How do you grip a surface crowded with lysine and arginine? Each of these side chains ends in a positive charge that is comfortable in water, but carries it on a greasy hydrocarbon stem. This site on a Clostridium HNH endonuclease mixes them with tyrosines, valines and exposed loop backbone, so a binder has charge, packing and hydrogen bonding to reconcile.

The target: MEQCKVCGKNLDIKVHDIIKRNQCSVMSQAPINKVCLCSKHSRYALDVRSKLYLQKKLFKLFSKKYYHKDEIEQLLRIDREDVDNLVRNLNWKKEGYENMEIIKTCMGGILYAK

The starting binder, a nanobody: QVQLVESGGGLVQVGGSLRLSCVVSGSTLSVYDMGWYRQAPGKRREMVADIEDDGITYYAGSVKGRFTISRDNAKKTSYLQMNNVKPEDTGVYYCRLENFNDYWGQGTQVTVSS

The two are predicted to dock like this:
């Protein structure tokens, strides 16, 4: 039973993207970017607090310095084509792609600050 | 509305064990991540352990293998089991509850003596 992320109630629930397609299209496919909200709290989908929450989750998820494509695929639960699109403009190193660049790209090219 | 009450702090000898509890009132726990933070005198508050709404856990390197975070959503409680404590574990321990909003307890003192 789906629950509103803000209040925990299970009535009038809709799924929202925290990072919108025009900010990072790949994130429309990532479960970590989805949030359930009731009609009373639907405004949180546009609220900076939801972006800060997602960003914190991504920092936890990408806690190592470097990641290879197969690791990004598994962590974000997106397919290889989406991983290729996500990282296409990032510098590749022998160790993989740098975590901060992955996170920033997922967030639409900027990092949010409190 | 949302309130967090920590308990279980106190004096413990080096190498000993202590169990902290955080009881939450005023909300449904299942939609929140829960965490334990600590602050020693003159230092910044630091993350000790985090348990997400889906049960995934994260630990600071300094406590990994010694501390265990858990949650019981039915009892609206988070636990921190502290084993093999060291002098550097001394501080005030704060329970944190977060989703898009962020809530803190008032803290419980843990003092590790030799």
């Amino acid at each position: 039973m789906e629950q509103c992320k803000v209040c925990g109630k299970n009535l009038d629930i809709k799924v929202h993207d925290i990072i919108k397609r025009n900010q990072c299209s790949v994130m429309s496919q990532a479960p970590i970017n989805k949030v359930c909200l009731c009609s009373k709290h639907s405004r949180y989908a546009l609220d900076v607090r939801s972006k800060l929450y997602l960003q914190k989750k991504l920092f936890k998820l990408f806690s190592k310095k470097y990641y290879h494509k197969d690791e990004i695929e598994q962590l974000l639960r997106i397919d290889r084509e989406d991983v290729d699109n996500l990282v296409r403009n990032l510098n590749w190193k022998k160790e993989g792609y740098e975590n901060m660049e992955i996170i920033k790209t997922c967030m639409g090219g900027i990092l949010y600050a409190k | 509305q949302v309130q967090l009450v920590e308990s279980g702090g106190g004096l413990v000898q080096v190498g000993g064990s202590l169990r902290l509890s955080c009881v939450v009132s005023g909300s449904t726990l299942s939609v929140y991540d829960m965490g334990w933070y600590r602050q020693a005198p003159g230092k910044r508050r630091e993350m000790v352990a985090d348990i997400e709404d889906d049960g995934i856990t994260y630990y600071a390197g300094s406590v990994k293998g010694r501390f265990t975070i858990s949650r019981d959503n039915a009892k609206k409680t988070s636990y921190l089991q502290m084993n093999n404590v060291k002098p550097e574990d001394t501080g005030v321990y704060y329970c944190r509850l977060e989703n898009f909003n962020d809530y803190w307890g008032q803290g419980t003192q843990v003092t590790v003596s030799s």

Numbering runs sequentially along each chain, without an antibody scheme. Every complex here is a computed model, and every outcome a prediction drawn from it, with nothing measured.

At the start, the nanobody's CDR1 loop lies along the target's Q3–G8 loop, CDR2 faces the helical lysines K57 and K60, and CDR3 sets F100 among target residues including V6, V35 and Y53. In each round, a script makes swaps in the parent, the best design so far.

## Round 1: Positions 50 and 101

Swapping D50Y in CDR2 and N101S in CDR3 is predicted to destabilize the complex. The tyrosine rests against the target's K60 but cannot replace aspartate's salt bridge, and the binder's E52 loses its own bridge to that lysine. The shorter serine gives up a hydrogen bond to the target's R49. Either swap could be responsible.

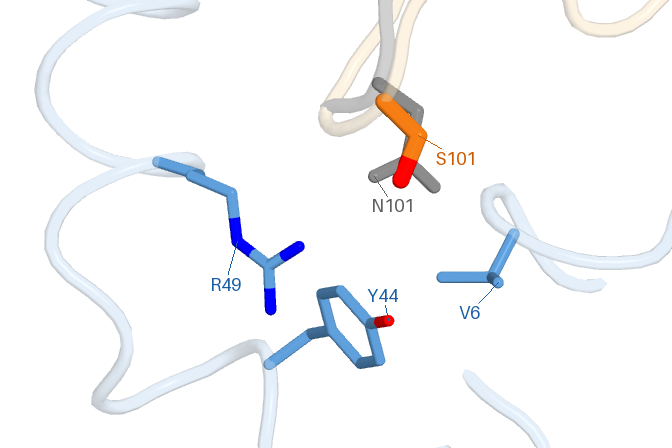
N101S near V6, Y44 and R49, with the old side chain gray, the new one orange and target residues blue. Only one of the repeated predictions is pictured each time, with dashes for its possible hydrogen bonds; the text goes by what most predictions agree on, which may be fewer bonds.

## Round 2: Positions 28 and 99

With T28S in CDR1 and N99D in CDR3, the nanobody is predicted to bind far more weakly. The parent's T28 only grazes the target, whereas N99 hydrogen-bonds to the backbone of the target's K5. Aspartate lacks asparagine's donor group, a plausible problem, but the variant's placement is too uncertain to check.

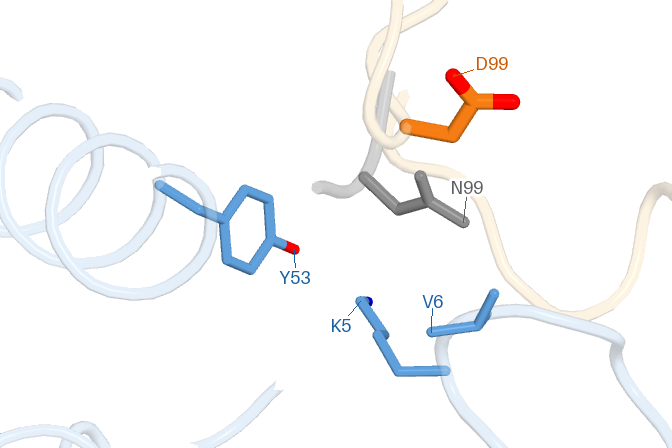
N99D beside the target's K5, V6 and Y53.

## Round 3: Two tyrosines

D50Y, now paired with F100Y, is predicted to destabilize the complex severely. One swap removes the charge facing the target's K60. The other adds a hydroxyl to a ring nestled against the target's V6, V35, Y44 and Y53, where a polar group may be awkward to accommodate. No reliable arrangement emerges to show the new contacts.

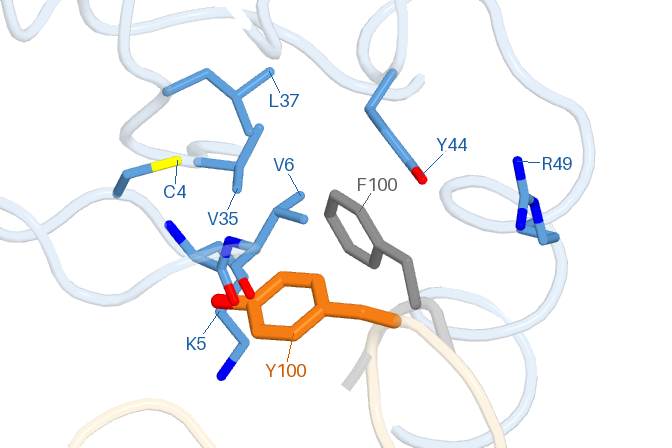
F100Y overlaid on the parent's pose, near the target's V6, V35, L37 and Y44.

## Round 4: Acids to amides

D33N in CDR1 and D102N in CDR3 yield a design predicted to bind much more weakly. The binder's D33 forms a salt bridge with the target's K57 and a hydrogen bond with its Y53. Asparagine keeps neither, and the binder's E52 also loses its bridge to K57. Position 102 has no lasting contact either way, making D33N the likelier cause.

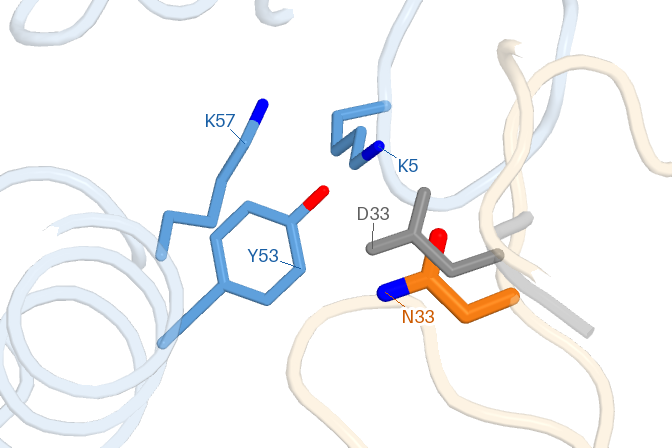
D33N with the target's K5, Y53 and K57.

## Round 5: Positions 52 and 58

Two CDR2 swaps, E52P and Y58F, are predicted to destabilize the complex greatly. Either ring at 58 leans on the target's K60. Proline, however, scarcely reaches the target's K57, losing glutamate's packing there and its bridges to both lysines. The missing contact, or proline's constraint on the backbone, may explain the result.

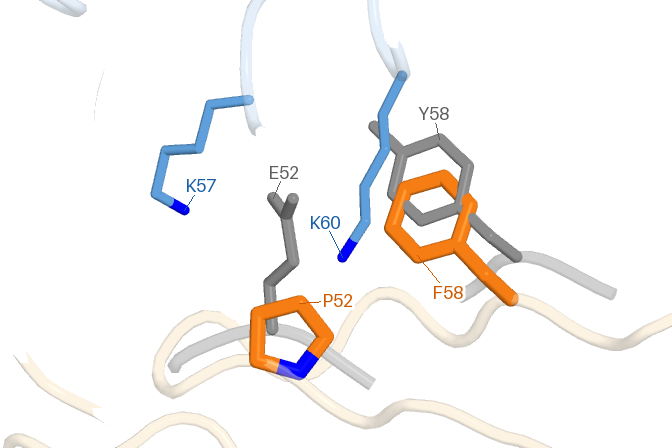
E52P and Y58F opposite the target's K57 and K60.

## Round 6: Positions 31 and 101

The variant with V31I in CDR1 and N101Y in CDR3 is predicted to bind far more weakly. In the parent, V31 fits against the target's Q3, K5 and G8, while N101 hydrogen-bonds to its R49. Both swaps add bulk, but without a trustworthy model the contacts cannot explain the loss. The starting design remains the parent.

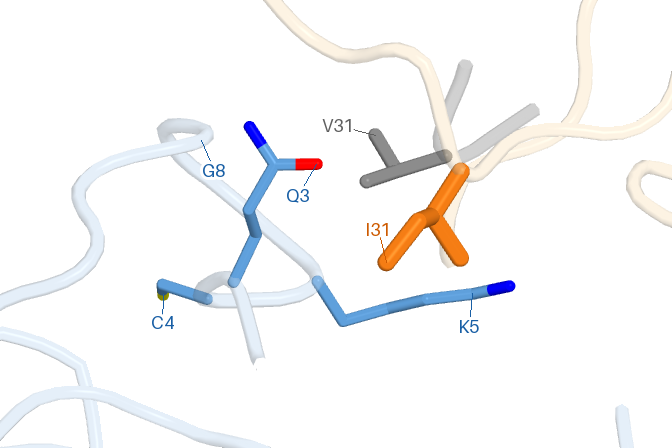
V31I beside the target's Q3, C4, K5 and G8.

## Round 7: Three swaps in CDR2

Together, D50E, I56R and Y58F are predicted to stabilize the complex. Glutamate, one carbon longer than aspartate, keeps the bridge to the target's K60 and reaches its K56 too. The binder's new R56 brushes the target's L61, where isoleucine made no steady contact, and F58 still rests on K60. The extra bridge may help, though no swap is tested alone. All three carry forward.

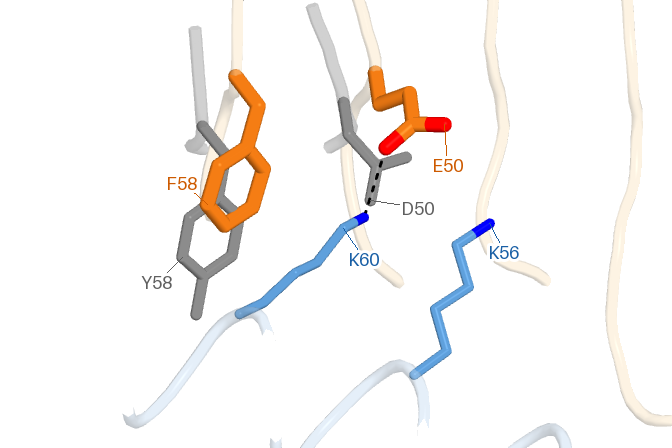
D50E and Y58F with the target's K56 and K60.

## Round 8: Positions 31 and 52

Combining V31I with E52L gives a nanobody predicted to bind more tightly. Isoleucine keeps the backbone hydrogen bond to the target's K5 and packs against K5 and G8. Leucine gives up two salt bridges but, unlike proline, stays against the target's K57, suggesting that packing matters more than charge here.

Elsewhere, the binder's T28 meets the target's G8, and its D54 pairs with the target's R77. Other links disappear, including binder E50 to target K56 and binder N101 to target R49, so the contacts offer a mixed explanation. Both swaps join the parent, and V31I's presence casts suspicion on N101Y in round 6.

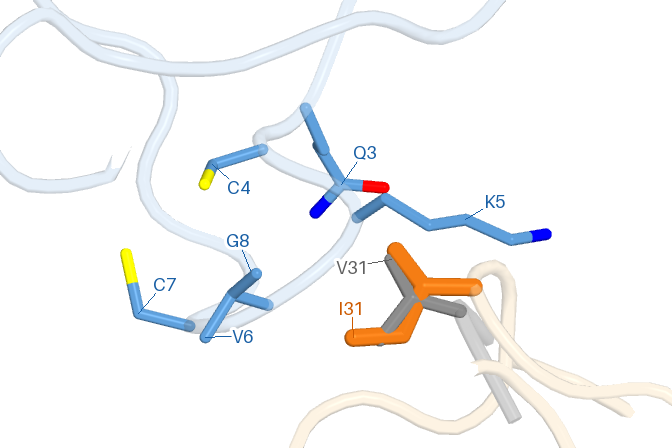
V31I along the target's loop from Q3 to G8.

## Round 9: A swap in each loop

S30G, E50D and F100Y are predicted to destabilize the complex. Glycine drops serine's hydrogen bond to the target's Q3, while aspartate keeps the bridge to its K60. The tyrosine finds a hydrogen bond with the target's S50 but loses contact with V6 and V35, possibly a poor trade. The bridge from the binder's D33 to the target's K57 also goes.

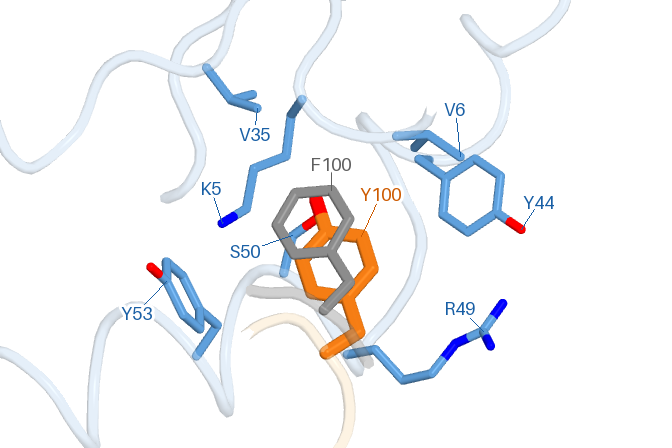
F100Y among the target's V6, V35, Y44, S50 and Y53.

## Round 10: Aromatics in CDR1

With T28Y and I31F, the design is predicted to bind more weakly. Tyrosine touches the target's G8 just as threonine does. Phenylalanine keeps the backbone hydrogen bond but loses the packing against the target's K5 and G8, so a flat ring seems to fit this loop less well than a compact, branched side chain.

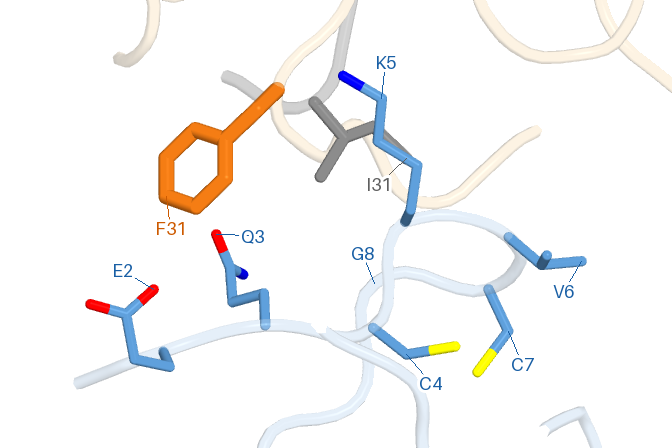
I31F beside target residues E2 through G8.

## Round 11: Positions 30 and 100

S30F and F100P are predicted to destabilize the complex sharply, and the model settles on no dependable placement. Phenylalanine cannot supply serine's hydrogen bond to the target's Q3. Proline removes the large ring seated among the target's valines and tyrosines, and may also reshape CDR3.

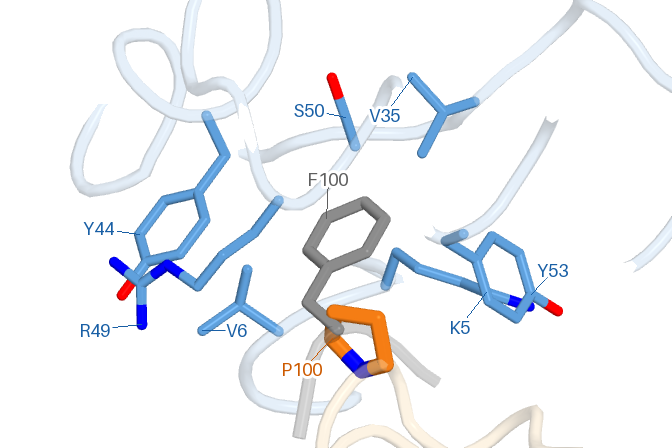
F100P overlaid on the parent's pose, with the target's V6, V35, Y44 and Y53.

## Round 12: Positions 53 and 100

A nanobody carrying D53W in CDR2 and F100E is predicted to bind far more weakly. The parent's D53 bridges the target's K5 and K57, which tryptophan cannot do. Glutamate at 100 would bring charge into a largely nonpolar pocket, probably a costly move even with the target's R49 nearby. The new contacts cannot be modeled reliably.

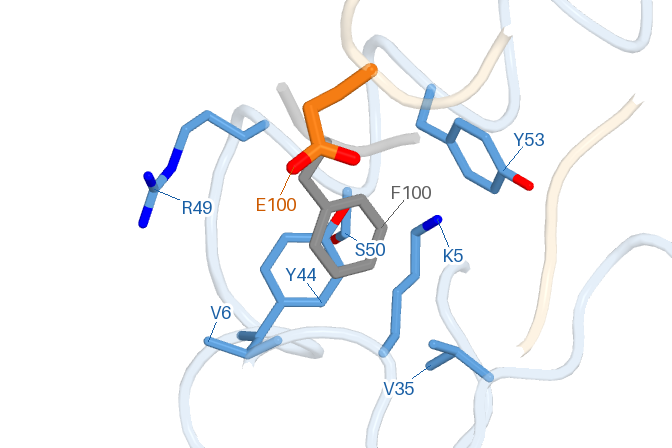
F100E with the target's V6, V35, Y44, R49 and Y53.

## Round 13: Positions 31 and 98

I31L and the CDR3 swap E98K are predicted to destabilize the complex heavily. The parent's E98 pairs with the target's K56, so lysine would likely turn attraction into repulsion. Leucine shifts the branch point of the side chain lying against the target's K5 and G8. With the variant's position unresolved, neither effect can be confirmed.

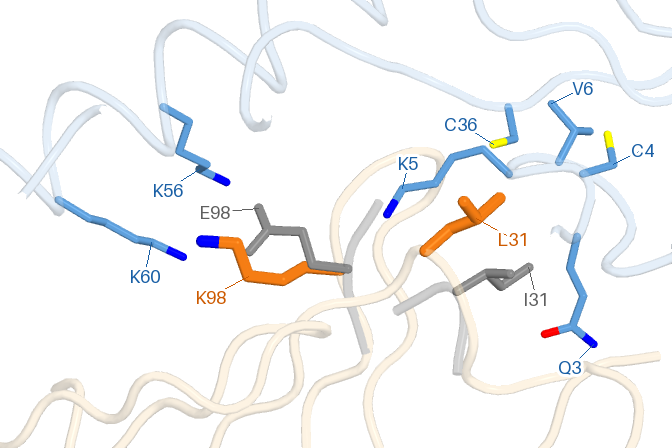
I31L and E98K overlaid on the parent's pose, near the target's Q3, K5, K56 and K60.

## Round 14: Two shorter side chains

After I31G and E50D, the design is predicted to bind much more weakly. Glycine preserves the backbone hydrogen bond to the target's K5 but has no side chain to pack, and the binder's T28 and S30 lose their contacts too. Aspartate retains the bridge to the target's K60 without the packing. The pattern suggests that I31 helps seat CDR1.

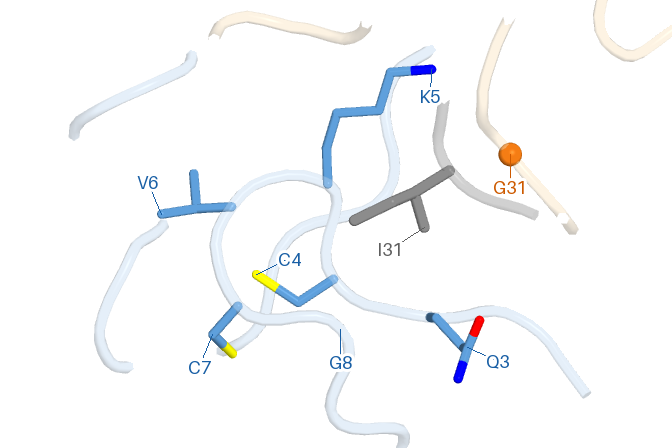
I31G alongside target residues Q3 through G8.

## Round 15: Positions 52 and 54

L52G and D54Y, both in CDR2, are predicted to destabilize the complex greatly. Neither new residue holds a contact, so the packing on the target's K57 and the bridge to its R77 vanish. The binder's D33 also loses its bridge to K57, and its R56 loses a hydrogen bond to the target's L75 backbone. A few gains in CDR3 apparently cannot compensate.

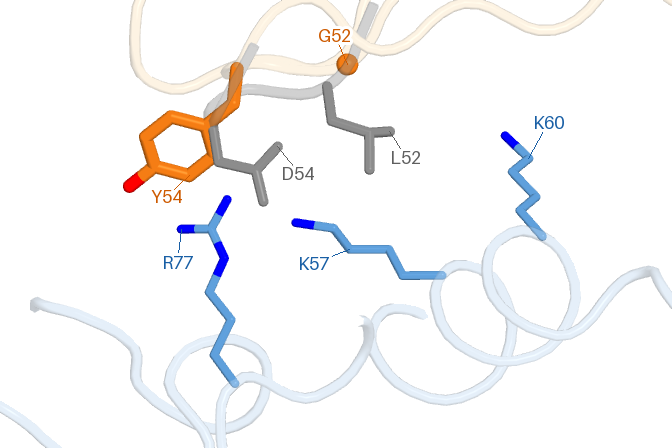
L52G and D54Y with the target's K57, K60 and R77.

## Round 16: Positions 52 and 101

Adding L52F and N101D to the round 8 parent is predicted to stabilize the complex. Where leucine meets only the target's K57, phenylalanine spreads across K57, K60 and L61, plausibly using the lysine stems as a hydrophobic surface. Aspartate turns a glancing contact with the target's R49 into a salt bridge. Either or both may contribute, and both are kept.

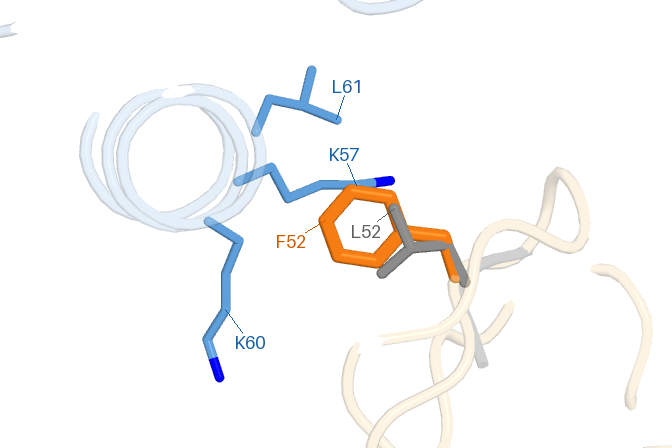
L52F against the target's K57, K60 and L61.

## What this target wants

The best design comes from round 16 and carries V31I, D50E, E52F, I56R, Y58F and N101D relative to the start. It is predicted to bind far more tightly than the starting nanobody, with a confidently modeled interface.

Its sequence: QVQLVESGGGLVQVGGSLRLSCVVSGSTLSIYDMGWYRQAPGKRREMVAEIFDDGRTFYAGSVKGRFTISRDNAKKTSYLQMNNVKPEDTGVYYCRLENFDDYWGQGTQVTVSS

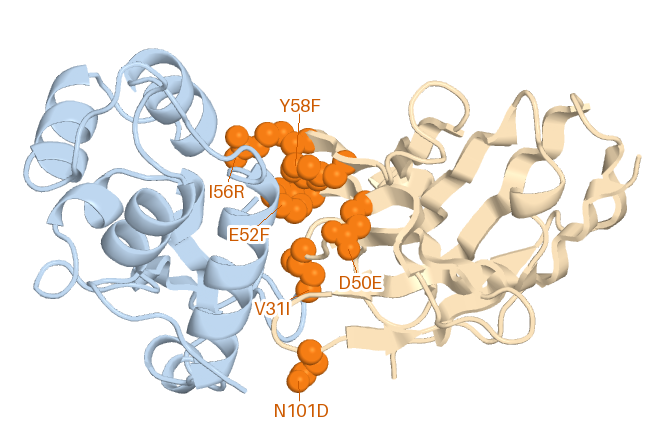
The final complex, with the target pale blue, the binder pale orange and side chains that differ from the start as orange spheres.

The predictions favor acids placed within reach of the target's positive charges. Naming the binder first, D33 pairs with K57, E50 with K60, D53 with K5 and K57, D54 with R77, E98 with K56, and D101 with R49. Along the target's N-terminal loop, they favor keeping neutral hydrogen bonders: the binder's T28 and S30 for Q3, and its N99 for the backbone of K5 and V6.

They also favor well-fitted nonpolar side chains on the binder: phenylalanine at 100 for the valine and tyrosine pocket, a compact beta-branched residue at 31, and phenylalanines at 52 and 58 across the target's lysine stems and L61.

Because swaps come in groups, individual warnings remain inferences. Still, the predictions argue against replacing the binder's F100, putting glycine or proline at 52, using glycine, leucine or phenylalanine at 31, or removing the negative charge at 33, 50, 53, 54 or 98. Position 52 is the instructive exception among the acids: even facing lysines, the favored design uses a hydrophobic ring there.